User: The target is a lipoprotein from Haloarchaeobius: MERRQVLSAACGTLPLAGCLLGSDFAVEGAETTVTEHRCIDGAETEGSVRFDGRDAVVVTGDLLLHTRCDAVNVNVFTSNAERERGKAVVEVMPVRPRGTTTSCEHCDDQPVCTYETRVTFSDRVTGVDLLHGLPDGESTDVAVEHRE

The starting antibody Fv, numbered sequentially along its heavy (HC) and light (LC) chains, is: VH: DVQLQESGPSLVKPSQTLSLTCSVTGDSITSDYWSWIRKFPGNRLEYMGYVSDEGSTYYNPSLKSRISITRDTSKNQYYLDLNSVTTEDTATYYCANGDYDYWGQGTLVTVSA VL: DIVLTQSPATLSVTPGNSVSLSCRASQSVDKFLHWYQQKSHESPRLLIKFASTRLSGIPSRFSGSGSGTDFTLSINSVETEDFGMYFCQQDNDSPTTFGGGTKLEIK

Folding the sequences together gives this model.
């Protein structure tokens, strides 16, 4: 019967821009599939973003690896300001495996994988920056997309 | 290619309203956030505010009582109105997109009696 | 508002030498720190976003590092076209804010 906190009433008396309840926009999940490994001379990192309904994106790309045995790590982050706008950054990077593997095929050229990641959000996503980590430790912006 | 161009008066008298237009070509203004930024003499940059892809606005609290940003989607333009200007509002005014990778060339507005 | 303090205010360098420009935030901005170049009579040009991500078309002699409150823009082997103003910008919290700039000039 008694409401624990009249938070809605207190928030209702504050300007919307100053409401400390903040944005409801949050990452709810990310699922990554690596679909192909290749060894390519002169490979370049590439990526694209597709909006999938109101609250999801699908990012795909070719990621340069240190070795054929690298895993793919995906970080999704947003700032306080970007959460208010429904914008996120998706960073995809190669991660060296934790152990020794005897099944890692040798690559004389540039090892590359093709990946697909579906990211879901708690609210409408309006824009995504897609970044790729590089084997040398730097990163590059491979796509910037905004919803139409 | 996205291009932005500012237009409006170069001289405004104190207490009047400064009104500028940003014309956007190469993209629809409903597909991004669109900002106003100004650069004072002495190279200080100040973010002024934006109009969103859905038409909502954000204003820097330092300007909140004086600033209005609006848009006309049929003309693919967005606008800055800054009320009650003083000589301290003399600056070069820029329009830019939400990711700041496209900027107009800037327009100098002098506030002088 | 988050204050960004850039140092030094002016940096004189002979072409071919390397430099580092500092930007310090009054509170954490995580990785949401961006670097711009502005040459005389030109609009700002975005060089680096998210502290260390170089935009396409920006020469590899430019690099950024840092997170939180302490950030650096490095220019290895400065070229004559690099002279001008450099600004940092945080976009972690609204309003977005800019540093006061570092002027890079020929020695």
């Amino acid at each position: 019967m008694e409401r624990r906190q009249v938070l809605s009433a207190a928030c209702g008396t504050l300007p919307l821009a100053g409401c400390l309840l903040g944005s409801d926009f949050a990452v709810e999940g990310a699922e990554t599939t690596v679909t192909e490994h290749r060894c390519i001379d002169g490979a370049e990192t590439e990526g694209s973003v597709r909006f999938d309904g109101r609250d999801a994106v699908v990012v795909t790309g070719d990621l340069l690896l240190h070795t054929r045995c690298d895993a793919v790590n995906v970080n999704v982050f947003t700032s306080n300001a970007e959460r208010e706008r429904g914008k996120a950054v998706v960073e995809v990077m190669p991660v060296r495996p934790r152990g020794t593997t005897t099944s890692c095929e040798h690559c004389d050229d540039q090892p590359v994988c093709t990946y697909e990641t579906r990211v879901t959000f708690s609210d409408r996503v309006t824009g995504v920056d897609l970044l790729h980590g590089l084997p040398d430790g730097e990163s590059t912006d491979v796509a910037v997309e905004h919803r139409e | 290619d996205v291009q932005l161009q500012e237009s409006g008066p170069s001289l405004v008298k104190p207490s009047q309203t400064l009104s500028l237009t940003c014309s956007v070509t190469g993209d629809s203004i409903t597909s991004d956030y669109w900002s106003w930024i100004r650069k004072f003499p002495g190279n200080r940059l100040e973010y002024m505010g934006y109009v969103s892809d859905e038409g909502s606005t954000y204003y820097n609290p330092s300007l909140k009582s004086r600033i209005s940003i609006t848009r006309d989607t049929s003309k693919n333009q967005y606008y800055l109105d800054l009320n009650s200007v003083t000589t301290e509002d003399t600056a070069t005014y820029y329009c830019a997109n939400g990711d700041y990778d496209y900027w107009g060339q800037g327009t100098l507005v002098t506030v002088s009696a | 508002d988050i204050v960004l303090t850039q140092s030094p205010a002016t940096l004189s360098v002979t072409p071919g030498n390397s430099v580092s420009l500092s930007c310090r935030a009054s509170q954490s901005v995580d990785k949401f720190l961006h670097w711009y170049q502005q040459k005389s009579h030109e609009s700002p040009r975005l060089l680096i976003k998210f502290a260390s991500t170089r935009l396409s078309g920006i020469p590899s002699r430019f690099s950024g590092s840092g997170s939180g409150t302490d950030f650096t823009l490095s220019i290895n082997s400065v070229e004559t076209e690099d002279f001008g103003m450099y600004f940092c910008q945080q976009d972690n919290d609204s309003p977005t804010t800019f540093g006061g700039g570092t002027k890079l000039e020929i020695k």

Expert: All structures and outcomes here are computed predictions, and real binding may differ.

User: The first step is LC D93Y, at an aspartate that hydrogen-bonds to target N80. What happens?

Expert: The modelled interaction is essentially unchanged, so the starting design remains the incumbent. Tyrosine keeps the bond and rests against N80 in a shifted pose, without evident benefit.

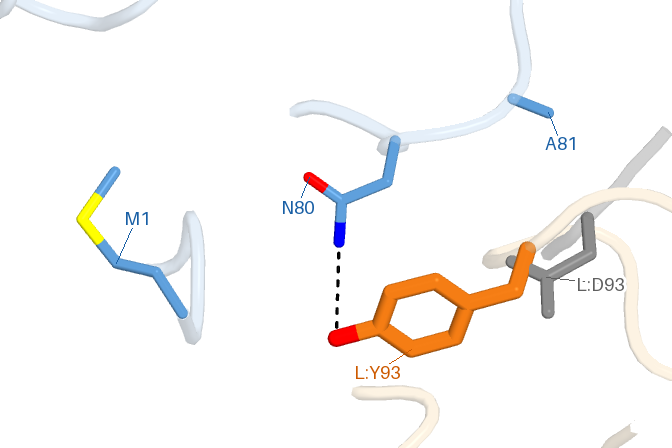
LC D93Y is shown with the old side chain gray, the new one orange, and target M1, N80 and A81 blue. The close-ups each come from a single predicted structure, whose polar contacts are dashed; the discussion ignores those that don't recur across predictions.

User: What about HC Y50D with LC T53A? The tyrosine lies against target R85, the threonine against target T140 and D141.

Expert: The modelled interaction gets much stronger, and both substitutions are kept. HC D50 forms a salt bridge with target R85, LC A53 contacts target L131 and T140, and the neighbouring LC backbone gains hydrogen bonds to target S139 and T140. Charge pairing and a closer approach may both contribute.

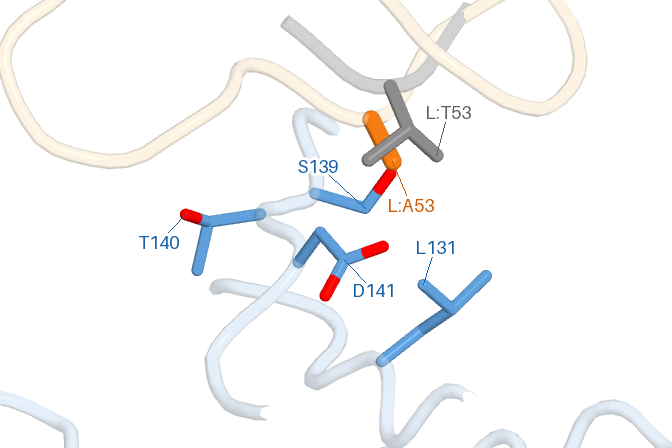
LC T53A appears beside target L131, S139, T140 and D141.

User: Next come LC D30S and LC K49R. The aspartate sits against like-charged target E2, while the lysine pairs with target D129 and D141.

Expert: The predicted effect is negative, so the incumbent stays. Both new residues only graze the target, and the pose moves. Losing the lysine's salt bridges may outweigh any relief from repulsion.

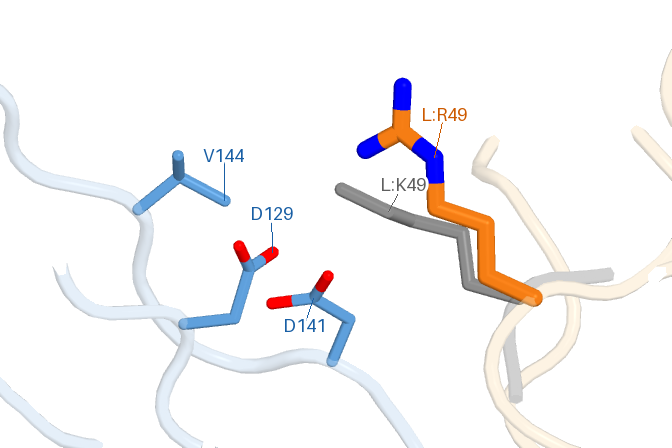
LC K49R is drawn with target D129, D141 and V144.

User: And LC F32L with LC R54Q? The phenylalanine covers target F77, T78 and S79; the arginine's backbone bonds to target S139, T140 and D141.

Expert: By the model, this variant is far less likely to bind. Of those target partners, leucine retains only S79 and glutamine only S139. Either loss could underlie the accompanying pose shift.

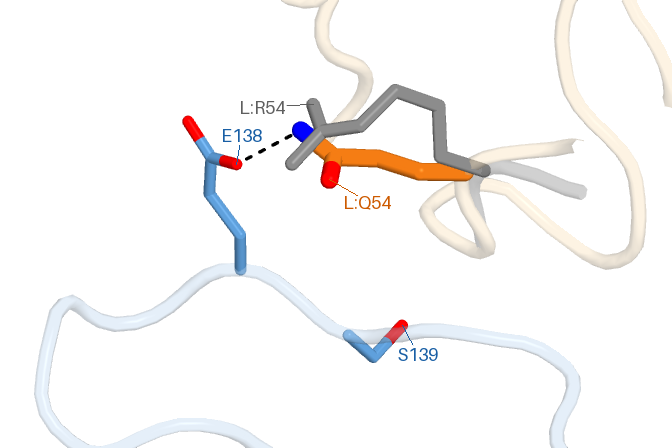
LC R54Q appears with target E138 and S139.

User: Suppose LC F32L comes instead with LC D93S, replacing the aspartate bonded to target N80?

Expert: The modelled interaction gets much weaker. Leucine again reaches only target S79, and serine gives up the N80 bond. The missing aromatic ring is the shared suspect, though neither step isolates it.

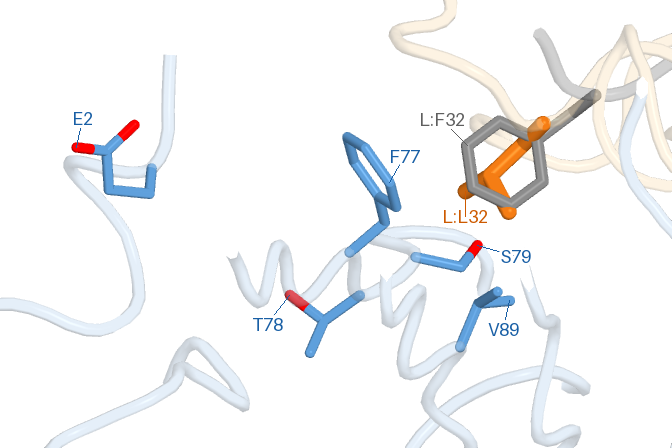
LC F32L is shown among target E2, F77, T78, S79 and V89.

User: How about HC D53N with LC A53Y, S56D and D91G? On the target, the originals respectively pair with R124, contact L131 and T140, brush D141, and bond through the backbone to S79.

Expert: The predicted effect is strongly negative. No reliable pose emerges, so contacts cannot explain it; a lost salt bridge or crowding by tyrosine is only a guess.

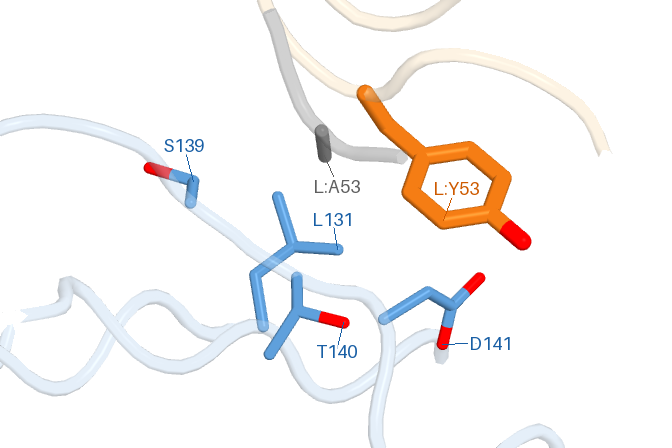
LC A53Y is drawn with target L131, S139, T140 and D141.

User: Another step combines HC Y58H, at a residue grazing target R85, with LC F32Y, A53D and D91Y, at positions contacting target F77, L131 and S79 respectively. How does it fare?

Expert: Binding becomes far less likely, by the model, and the incumbent stands. The antibody cannot be placed with confidence, leaving the cause unresolved.

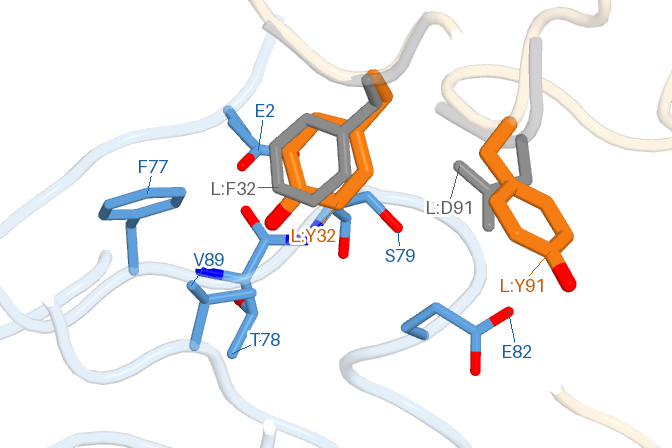
LC F32Y and D91Y are overlaid on the earlier pose with target E2, F77, T78, S79, E82 and V89.

User: What does LC D93Y do on this incumbent, where the aspartate still bonds to target N80?

Expert: Here the predicted effect is positive, and the substitution is carried forward. Tyrosine again bonds to and leans on N80. Meanwhile HC D50 switches from target R85 to R83, which HC S56 and Y58 also engage. That rearrangement may explain why the same substitution matters in this background.

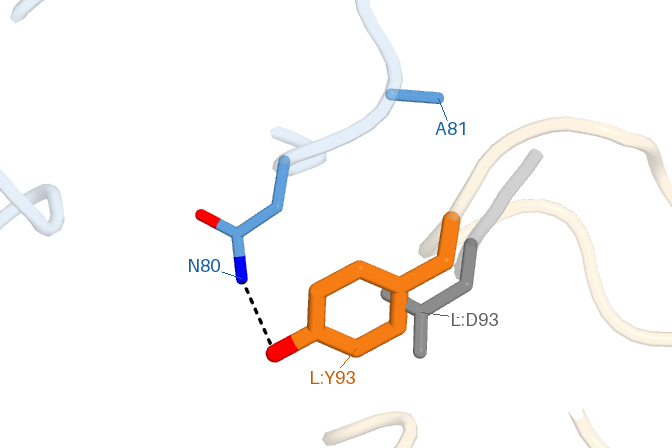
LC D93Y appears beside target N80 and A81.

User: And HC Y33L, where the ring now rests on target R83?

Expert: The predicted effect is neutral, and tyrosine stays. Leucine only skims target R83 and K87, suggesting that the ring contributes little in this pose.

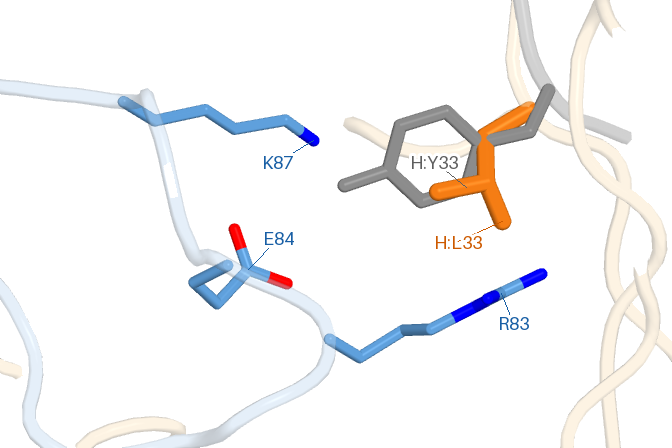
HC Y33L is shown with target R83, E84 and K87.

User: What about LC F32Y alone, at the ring covering target F77, T78 and S79?

Expert: The modelled interaction becomes much weaker. Yet tyrosine keeps those contacts, reaches target V89 and hydrogen-bonds to the target backbone. Elsewhere, LC R54 loses its backbone bond to target D141. The contacts hardly explain so large a drop; perhaps the site fits phenylalanine closely and burying a hydroxyl is costly.

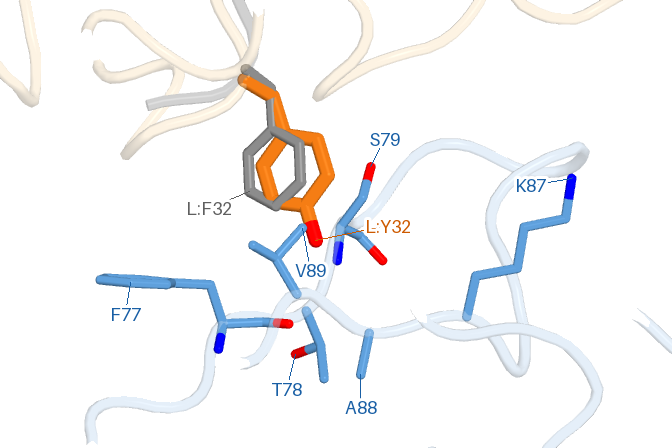
LC F32Y appears among target F77, T78, S79, K87, A88 and V89.

User: Consider HC D32Y with LC N92Q, Y93D and S94D. On the target, the originals respectively graze H146, bond to N80 and A81, bond to N80, and brush A81 through R83.

Expert: This design is more likely to bind, by the model, and becomes the incumbent. HC Y32 bonds to target K87 and lies against K87 and H146. LC Q92 keeps the backbone pairing, and the restored LC D93 still bonds to target N80. In the shifted pose, LC D94 and HC D50 both form salt bridges with target R85. Added packing and charge pairing plausibly help, but no substitution is isolated.

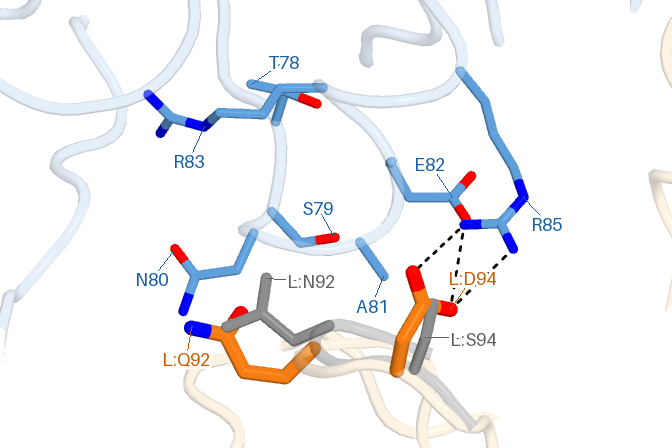
LC N92Q and S94D are drawn with target T78 through R83 and R85.

User: What follows from LC F50G with LC L55I? The phenylalanine sits on target V89, D129 and L131, and the leucine just reaches target D141.

Expert: There is a large negative predicted effect. Neither replacement holds a lasting contact, and the pose changes. Glycine probably leaves the largely hydrophobic patch uncovered, though isoleucine may share responsibility.

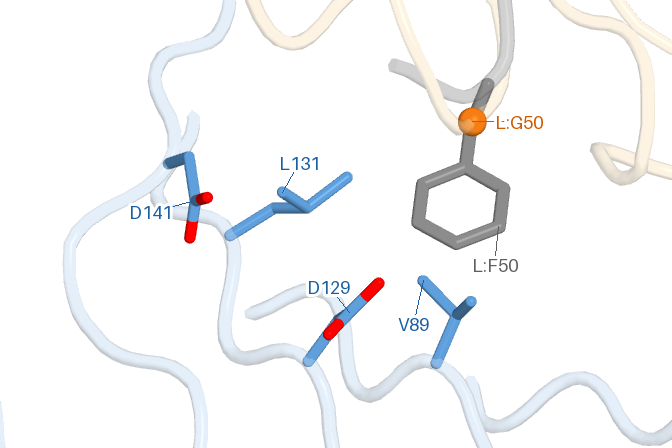
LC F50G is shown with target V89, D129, L131 and D141.

User: And HC S31V with LC K49V, F50L and R54L? The serine bonds to target H146, the lysine pairs with target D129, the ring covers that same patch, and the arginine now pairs with target E138.

Expert: The modelled interaction is far weaker, with no dependable pose to inspect. Removing positive charges opposite acidic target residues is a possible cause.

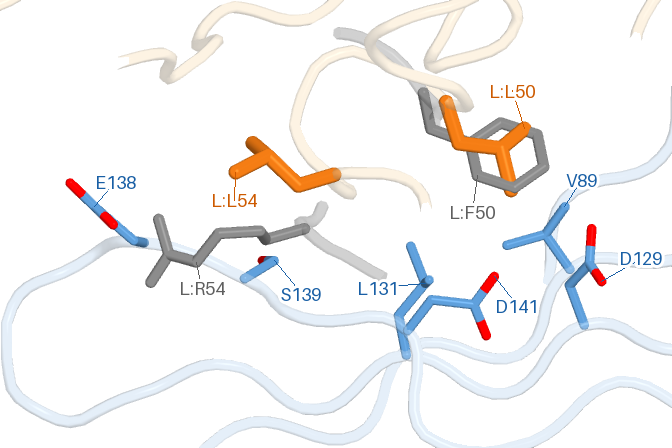
LC F50L and R54L appear with target V89, D129, L131, E138, S139 and D141.

User: What about LC R54N alone? Besides pairing with target E138, the arginine bonds through its backbone to target S139 through D141.

Expert: By the model, binding is less likely. Asparagine keeps much of the backbone pairing but offers E138 only a hydrogen bond, and the pose shifts. Arginine's charge and reach seem useful here.

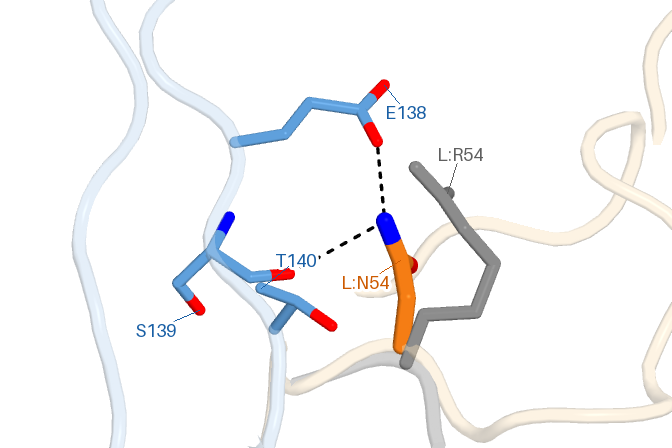
LC R54N is drawn beside target E138, S139 and T140.

User: Which design comes out best, and what does this target want?

Expert: The best carries HC D32Y and Y50D with LC T53A, N92Q and S94D. Its modelled interaction is much stronger than the starting design's, and its interface is confidently predicted: VH: DVQLQESGPSLVKPSQTLSLTCSVTGDSITSYYWSWIRKFPGNRLEYMGDVSDEGSTYYNPSLKSRISITRDTSKNQYYLDLNSVTTEDTATYYCANGDYDYWGQGTLVTVSA VL: DIVLTQSPATLSVTPGNSVSLSCRASQSVDKFLHWYQQKSHESPRLLIKFASARLSGIPSRFSGSGSGTDFTLSINSVETEDFGMYFCQQDQDDPTTFGGGTKLEIK

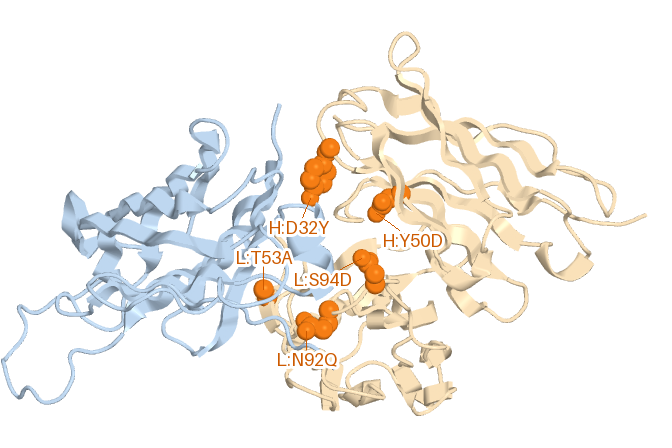
The whole complex shows the target pale blue, the binder pale orange, and side chains changed from the start as orange spheres.

The predictions favor phenylalanine at LC 32, over target F77 through S79, and at LC 50, over target V89 and L131. Backbone bonds from LC 54 and LC 92 support these rings. Complementary charges surround them: LC K49 and R54 face target D129 and E138, HC D50 and LC D94 face target R85, and HC D53 and D99 face target R124 and K87.

A small residue at LC 53 and tyrosine at HC 32 also appear favored, although, like most of these preferences, they rest on combined substitutions. The predictions argue against shrinking either phenylalanine, adding a hydroxyl at LC 32, or disturbing the basic residues opposite the target's acidic strands.